Designing a nanobody against a phage XkdN-like protein

The target was a phage XkdN-like protein from bacteria, possibly a single domain of it. The binding site lay on its helices and an adjoining loop, a surface rich in acidic and amide side chains. The binder was a nanobody of 126 residues. Every structure and outcome described here was computed, and none was measured.

Target sequence: MLFEDEKDYIMRMVKEMVRVFFSLMLGKKYVSVELEDKNKYKVSGKPLKELLIMADNGEINEAENVVLSDIDYSNKNEVAAAALFYQYLSEKNDDFLMENNYSKEEVLDGIKQIIEKSGYSDLANIDGIL

Starting nanobody: DVQLVESGGGLVQAGGSLRVSCAASGRTDSILSMGWFRQAPGKEREFVAAISWFSGTTYYADSVKGRFTISRDSAKNTVYLQMNSLKPEDTAVYYCAAAKYRSHHWMGGAENINYWGQGTQVTVSS

Predicted structure:
């Protein structure tokens, strides 16, 4: 039980960052949506749903490379898709991420990258001292 | 493309401290991590330390944990390696490195490093 709380800290931080980021970027509160709603999002020329399927199959680094390959940071739909990708990874258990050569620390690095490059550097650095 | 320029190497006595730095310039937008490898005479290049650019997460080789600290200044695109409690076996050419992947992958070795500096000599006398 205590170990689950420690594991959840990074995941909760990523989810909070995404929620606040969407509120700032879109002017509304945002929560995780069903997968069919995620069909509306594309990033780097690929539907978000396909990238999530890649991650579910253990191709996490490959999916991330696609997300980052040609992202247009001025396009709010692409930025939203990238943020949702990292939120989705934050819902994976740590063993699954590690078995596929990834980590929750890399999820945090990724969402901070998206937020900072989108022009929201203050939010990206909220936990920089931690 | 990307240029990496090291500075701060030199000669120091055992037990001493030295700080090396590496400034990145050029097309740095795709760099996700920076760090250091070192190569002693007659040995293969080995990982020393890496830092993830956006989160500041750090990784160290076991041989330097507790003695070396990597840090970054994002405004200057610069990483630093503070080396304390230096030993003669730390003598090596220290190479700055940069990667288009996150720093976790550096523990697997040099094969996926995208950019290398020219190296700076660190010599620890006994």
């Amino acid at each position: 039980m205590l170990f689950e709380d420690e594991k959840d800290y990074i995941m909760r931080m990523v989810k909070e960052m995404v929620r606040v980021f969407f509120s700032l970027m879109l002017g509304k509160k945002y929560v995780s949506v069903e997968l069919e709603d995620k069909n509306k999002y594309k990033v780097s020329g690929k539907p978000l749903k396909e990238l999530l399927i890649m991650a579910d199959n253990g191709e996490i680094n490959e999916a991330e490379n696609v997300v980052l390959s040609d992202i247009d940071y001025s396009n709010k739909n692409e930025v939203a898709a990238a943020a949702l990708f990292y939120q989705y990874l934050s819902e994976k258990n740590d063993d699954f991420l590690m078995e596929n050569n990834y980590s929750k620390e890399e999820v945090l690095d990724g969402i901070k990258q998206i937020i900072e490059k989108s022009g929201y550097s203050d939010l990206a650095n909220i936990d920089g001292i931690l | 493309d990307v240029q990496l320029v090291e500075s701060g190497g030199g000669l120091v006595q055992a037990g001493g401290s030295l700080r090396v730095s590496c400034a990145a310039s050029g097309r740095t937008d795709s760099i996700l991590s920076m760090g250091w490898f070192r190569q002693a005479p007659g040995k293969e290049r080995e990982f020393v330390a890496a830092i993830s650019w956006f989160s500041g997460t750090t990784y160290y080789a076991d041989s330097v944990k507790g003695r070396f600290t990597i840090s970054r200044d994002s405004a200057k695109n610069t990483v630093y390696l503070q080396m304390n409690s230096l030993k003669p076996e730390d003598t090596a050419v220290y190479y700055c490195a940069a990667a288009k992947y996150r720093s976790h992958h550096w523990m697997g070795g040099a094969e996926n490093i995208n950019y290398w500096g020219q190296g700076t000599q660190v010599t620890v006398s006994s």

Residues are numbered sequentially along each chain, not by an antibody convention. In the starting model, the nanobody's CDR2 loop lay against the target helix running from Glu105 to Lys117. CDR3 reached both that helix and the one bearing the target's Asn61 and Glu64, while Asp29 in CDR1 made a backbone hydrogen bond with the target's Lys117. Each trial introduced a mutation into the nanobody and compared the result with the best design so far, the incumbent.

Trial 1 changed His104 to Lys in CDR3, which was predicted to be harmful to binding. The histidine had rested against the target's Asn101 and Glu106. A positive charge might seem a natural partner for that glutamate, but the lysine variant could not be placed on the target with confidence.

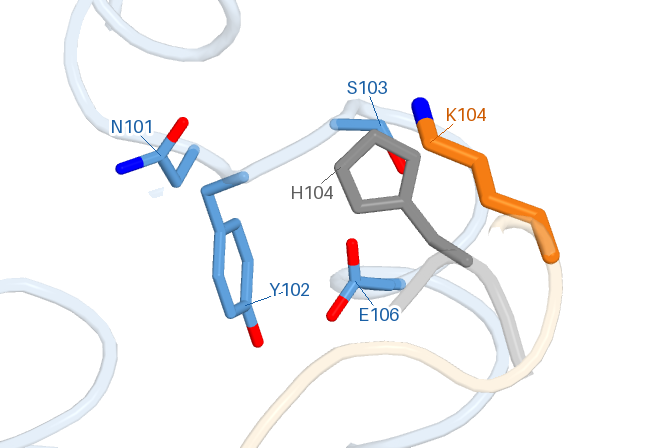
His104 to Lys near the target's Asn101 and Glu106, with the old side chain gray, the new one orange and target residues blue. In every panel, a dashed line is a polar contact in that particular model; the text counts only contacts that most of the models share.

Trial 2 changed His104 to Arg, and the model suggested lower affinity than before. Again no reliable complex emerged to replace the histidine's contacts with the target's Asn101 and Glu106. Long, positively charged side chains seemed poorly suited to this spot, and the starting design remained the incumbent.

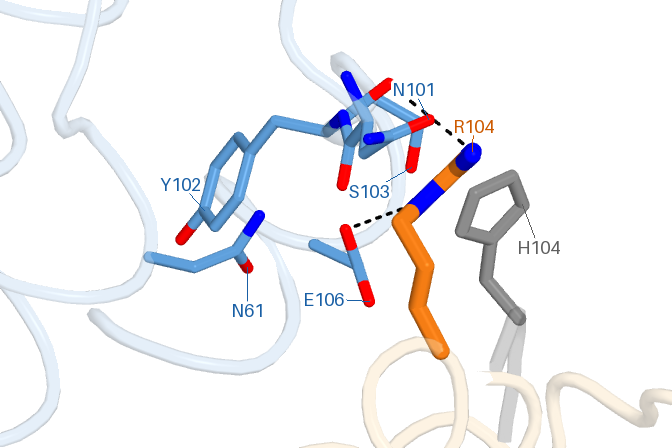
His104 to Arg, with the target's Asn61, Asn101 and Glu106.

Trial 3 changed Ser52 to Leu in CDR2, and predicted engagement with the target intensified greatly. Serine had only grazed the target's Asp109, whereas leucine packed against both Glu105 and Asp109. Acidic side chains have methylene groups that can support a nonpolar neighbor, so leucine probably filled space that serine had left open. The nanobody's Phe54 also gained contact with the target's Lys117, and its Tyr101 with Asn65. This variant became the incumbent.

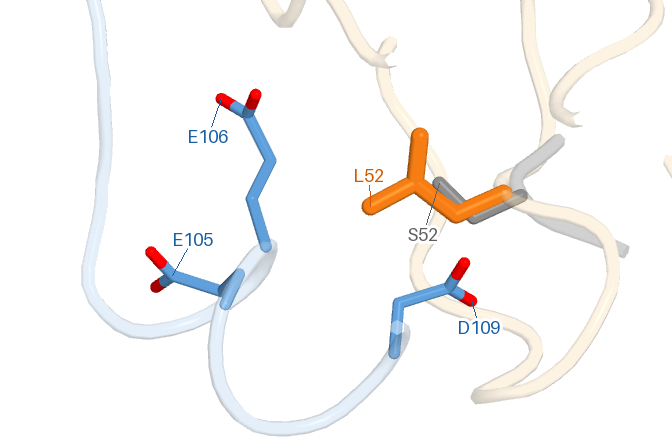
Ser52 to Leu, with the target's Glu105, Glu106 and Asp109.

Trial 4 changed Phe54 to Ile in CDR2, with a strongly unfavorable computed effect on binding. Phenylalanine had spread across the target's Asp109, Lys112, Gln113, Glu116 and Lys117, and made a backbone hydrogen bond to Asp109. The isoleucine variant had no dependable binding arrangement. Hydrophobicity alone was apparently insufficient, perhaps because a short, branched side chain cannot cover the same surface as a flat ring.

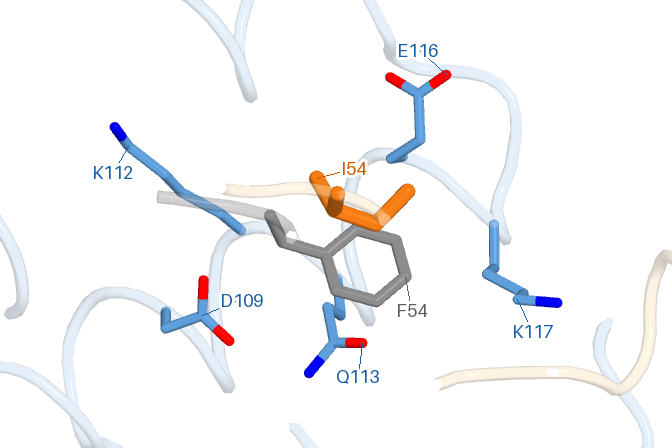
Phe54 to Ile, with the target's Asp109, Lys112, Gln113, Glu116 and Lys117.

Trial 5 changed Leu52 to Pro, and modelled binding appeared greatly diminished. Leucine had lain against the target's Glu105 and Asp109, but with proline the position of the nanobody became uncertain. Proline has less reach, lacks a backbone NH and restricts the chain, any of which could have unsettled CDR2.

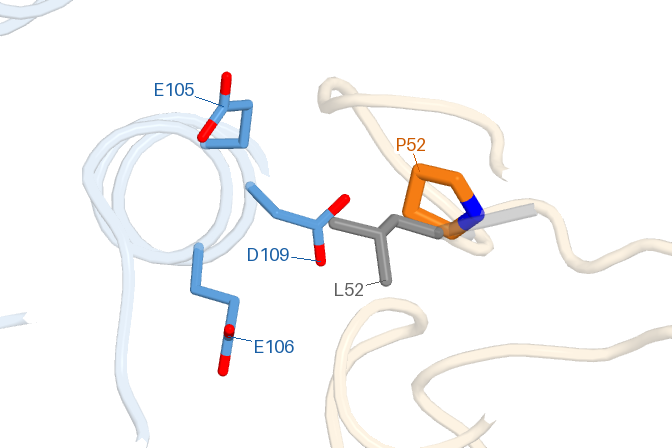
Leu52 to Pro, with the variant laid onto the earlier design's pose beside the target's Glu105 and Asp109.

Trial 6 changed Ser55 to Gly in CDR2, which was predicted to be detrimental to binding. Serine had packed against the target's Leu108 and Asp109 and hydrogen-bonded to Asp109 through both backbone and side chain. Glycine kept only the backbone bond, and the nanobody's Phe54 lost contact with the target's Lys112. The small hydroxyl-bearing side chain probably helped to seat the loop.

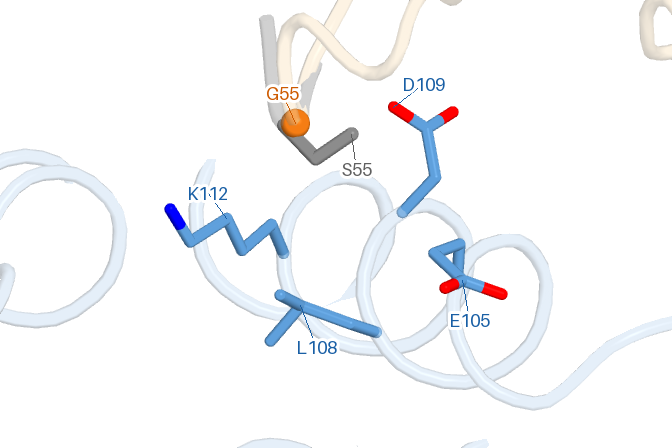
Ser55 to Gly, with the target's Leu108, Asp109 and Lys112.

Trial 7 changed Arg102 to Gly in CDR3, and the model left affinity about where it was. Arginine had formed salt bridges with the target's Glu64 and Asp109, hydrogen-bonded to Gln113 and packed against Glu106. Glycine gave these up but made a backbone hydrogen bond to the target's Asn65, while the nanobody's Leu32 settled against Leu68. The new contacts may have offset the loss, a reminder that salt bridges need not be indispensable. The incumbent kept its arginine.

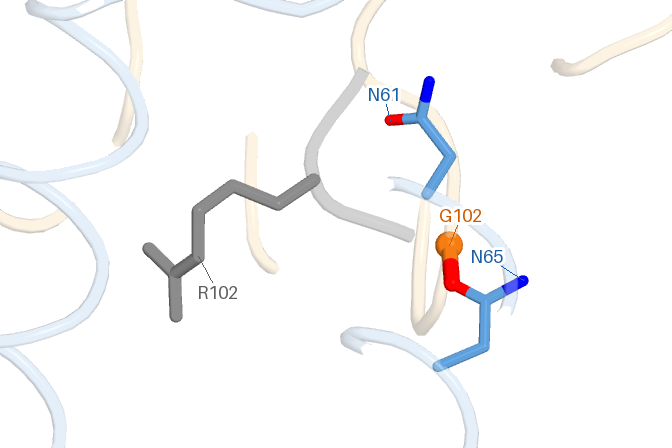
Arg102 to Gly, with the old binder laid onto the new pose near the target's Asn61 and Asn65.

Trial 8 changed His104 to Gly, and predicted engagement remained essentially steady. The histidine's packing against the target's Asn101, Tyr102 and Glu106 gave way to a backbone hydrogen bond with Glu106. The ring thus seemed dispensable, suggesting that lysine and arginine had suffered from their own length or charge. The mutation was not carried forward.

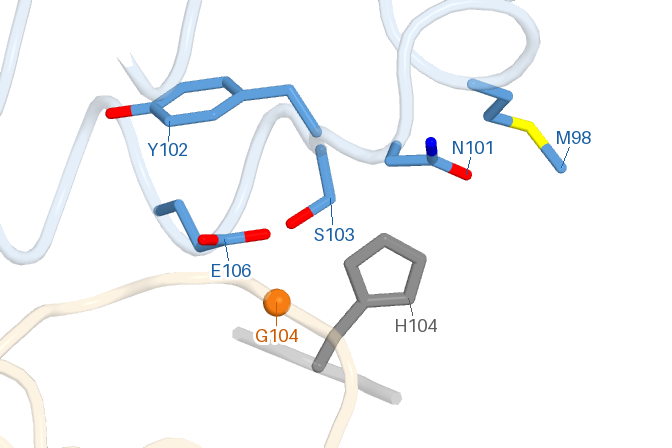
His104 to Gly, with the target's Asn101, Tyr102 and Glu106.

Trial 9 changed Ser55 to Lys, and its computed effect on binding was markedly unfavorable. Serine's close fit against the target's Leu108 and Asp109 was replaced by no trustworthy complex. Although lysine complements aspartate in charge, it was probably too long for a position already within a serine's reach of that partner.

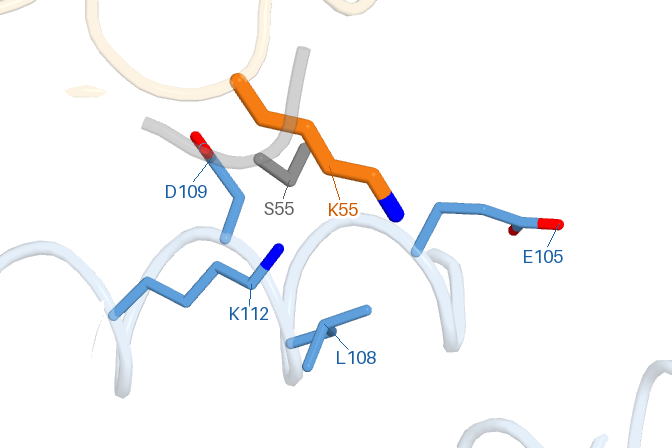
Ser55 to Lys, with the target's Glu105, Leu108, Asp109 and Lys112.

Trial 10 changed Thr57 to Asp in CDR2, and binding appeared diminished in the model. Both residues packed against the target's Glu105, so no lost contact accounted for the difference. A plausible cause was repulsion between the new carboxylate and that of the glutamate. Threonine was retained.

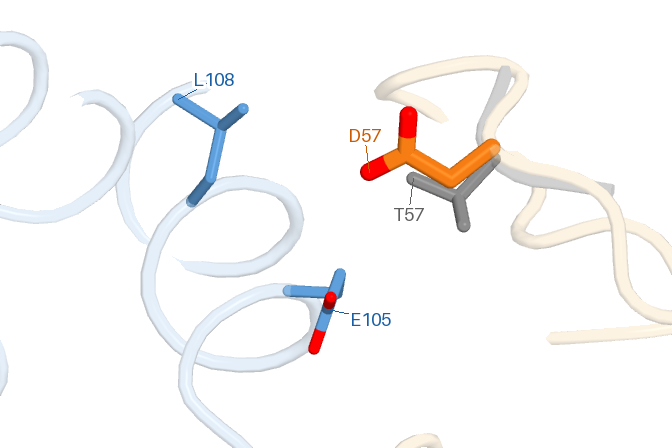
Thr57 to Asp, with the target's Glu105 and Leu108.

Trial 11 changed Ser103 to Gln in CDR3, which was predicted to be of little consequence for binding. Serine had brushed the target's Glu106, and glutamine made similarly slight contact with Asn61 and Asn65. Neither side chain seemed to contribute much, and the incumbent stood.

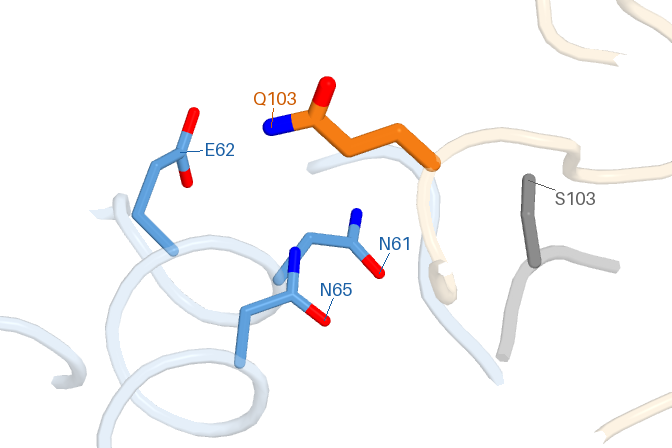
Ser103 to Gln, with the old binder laid onto the new pose near the target's Asn61, Glu62 and Asn65.

Trial 12 changed Leu32 to Val in CDR1, and the model suggested higher affinity than before. Leucine had lightly touched the target's Leu68, Asp109 and Gln113, and valine kept only the marginal contacts with Asp109 and Gln113. The larger changes lay elsewhere. The nanobody's Arg102 gained a backbone hydrogen bond to the target's Asn65 and packing against Leu68, while ceasing to pack against Glu106, and Phe54 lost its contact with the target's Lys117. The shorter side chain may have let CDR3 settle more favorably. This variant, carrying Leu52 and Val32, became the incumbent.

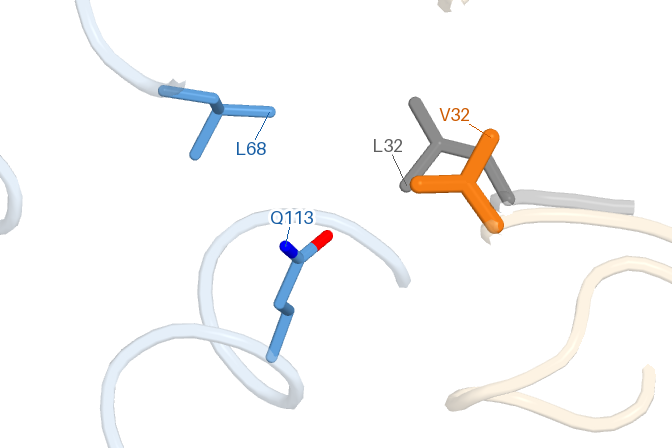
Leu32 to Val, with the target's Leu68 and Gln113.

Trial 13 changed Arg102 to Leu, and predicted engagement faded sharply. Arginine had linked the target's Glu64 and Asp109 through salt bridges, hydrogen-bonded to Asn65 and Gln113, and packed against Leu68. Leucine merely skimmed Asn61 and Glu106. Since glycine had been tolerated, albeit before Val32 was introduced, lost charge was probably not the whole explanation. Leucine put nonpolar bulk among polar groups and lacked the backbone bond to Asn65 that glycine had made.

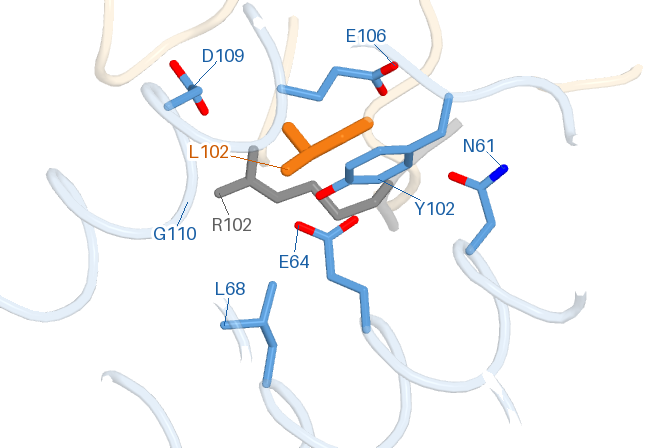
Arg102 to Leu, with the target's Asn61, Glu64, Glu106 and Asp109.

Trial 14 changed Val32 to Thr, with an unfavorable computed effect on binding. These similarly shaped residues made the same faint contacts with the target's Asp109 and Gln113. However, the nanobody's His104 lost its packing against the target's Asn101 and Tyr102 and a hydrogen bond to Glu106. Position 32 again seemed to act through CDR3, though the contacts did not reveal how. Valine stayed.

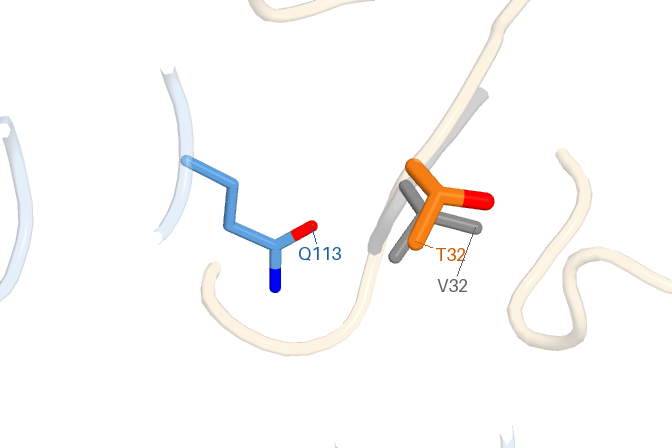
Val32 to Thr, with the target's Gln113.

Trial 15 changed Ser55 to Asn, and modelled binding appeared much weaker. Serine had hydrogen-bonded to the target's Asp109 while nestling against Leu108, whereas the asparagine variant could not be positioned reliably. Asparagine can also donate hydrogen bonds, so its greater size or different geometry was the likelier problem.

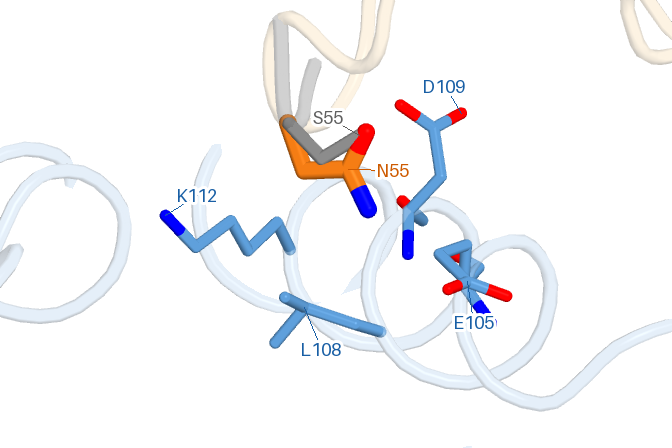
Ser55 to Asn, with the variant laid onto the earlier design's pose beside the target's Leu108 and Asp109.

Trial 16 changed Arg102 to Phe, which was predicted to be very harmful to binding. The ring packed against the target's Tyr102 and Glu106, but arginine's salt bridges to Glu64 and Asp109 and hydrogen bonds to Asn65 and Gln113 were gone. As with leucine, a bulky nonpolar group seemed a poor match for these polar surroundings.

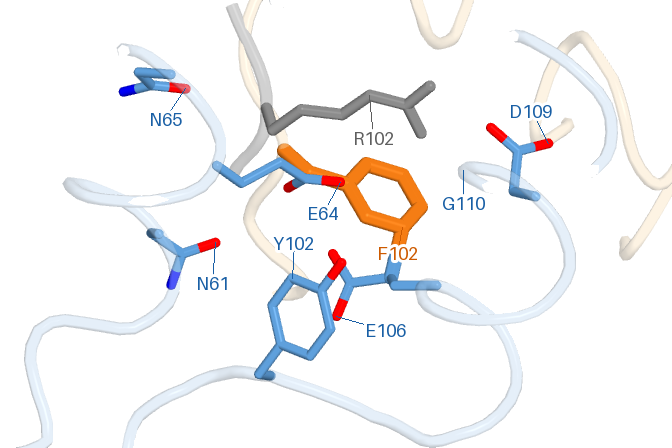
Arg102 to Phe, with the target's Glu64, Tyr102, Glu106 and Asp109.

Trial 17 changed Ser55 to Gly, now in the presence of Val32, and the model suggested far lower affinity than before. Glycine again preserved the backbone hydrogen bond to the target's Asp109 but lost the side-chain bond and the packing against Leu108 and Asp109. The contacts did not explain why the penalty was larger than in trial 6. The incumbent was unchanged.

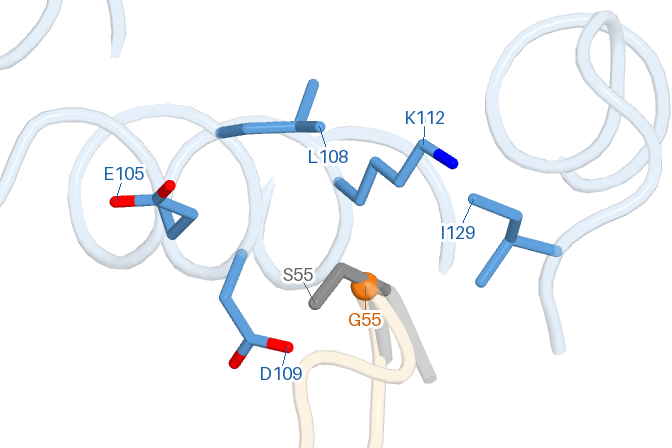
Ser55 to Gly in the Val32 design, with the target's Leu108, Asp109 and Lys112.

The best design overall was the one from trial 12, which combined Ser52 to Leu with Leu32 to Val. Its predicted binding was far better than that of the starting nanobody, and its interface was modelled with confidence.

Final nanobody: DVQLVESGGGLVQAGGSLRVSCAASGRTDSIVSMGWFRQAPGKEREFVAAILWFSGTTYYADSVKGRFTISRDSAKNTVYLQMNSLKPEDTAVYYCAAAKYRSHHWMGGAENINYWGQGTQVTVSS

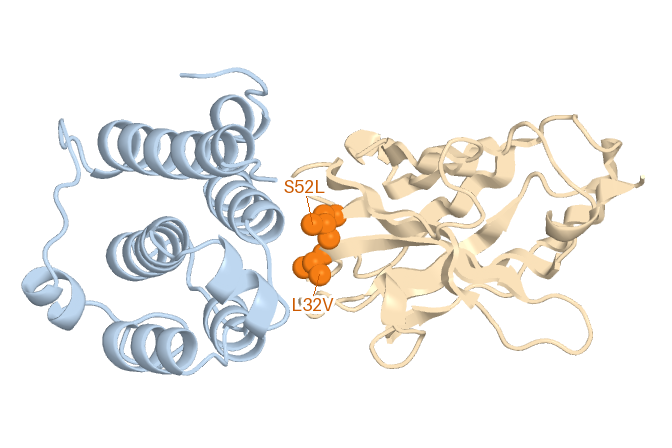
The whole final complex, with the target pale blue, the nanobody pale orange and the side chains that differ from the start as orange spheres.

Taken together, the predictions favored a binder organized around the target's Asp109, with CDR2 carrying much of the interface. In that loop they favored leucine at position 52 to pack against the aspartate, an aromatic ring at 54 to cover the target's Lys112, Gln113 and Glu116, and a small hydroxyl-bearing serine at 55 to hydrogen-bond to Asp109. Neutral threonine was preferred at 57, beside the target's Glu105. In CDR3, arginine at 102 joined the two target helices through Glu64 and Asp109, although glycine did about as well in an earlier incumbent. Position 104 accepted histidine or glycine, and 103 serine or glutamine. In CDR1, small, nonpolar valine at 32 was preferred to leucine or threonine, probably for its influence on CDR3.

The predictions disfavored proline at the nanobody's position 52, isoleucine at 54, removal or enlargement of the side chain at 55, a negative charge at 57, bulky nonpolar residues at 102 and long basic ones at 104. Acidic as the site was, none of the added positive charges improved predicted binding. The modelled gains came from adjusting how nonpolar side chains fitted around the existing polar contacts.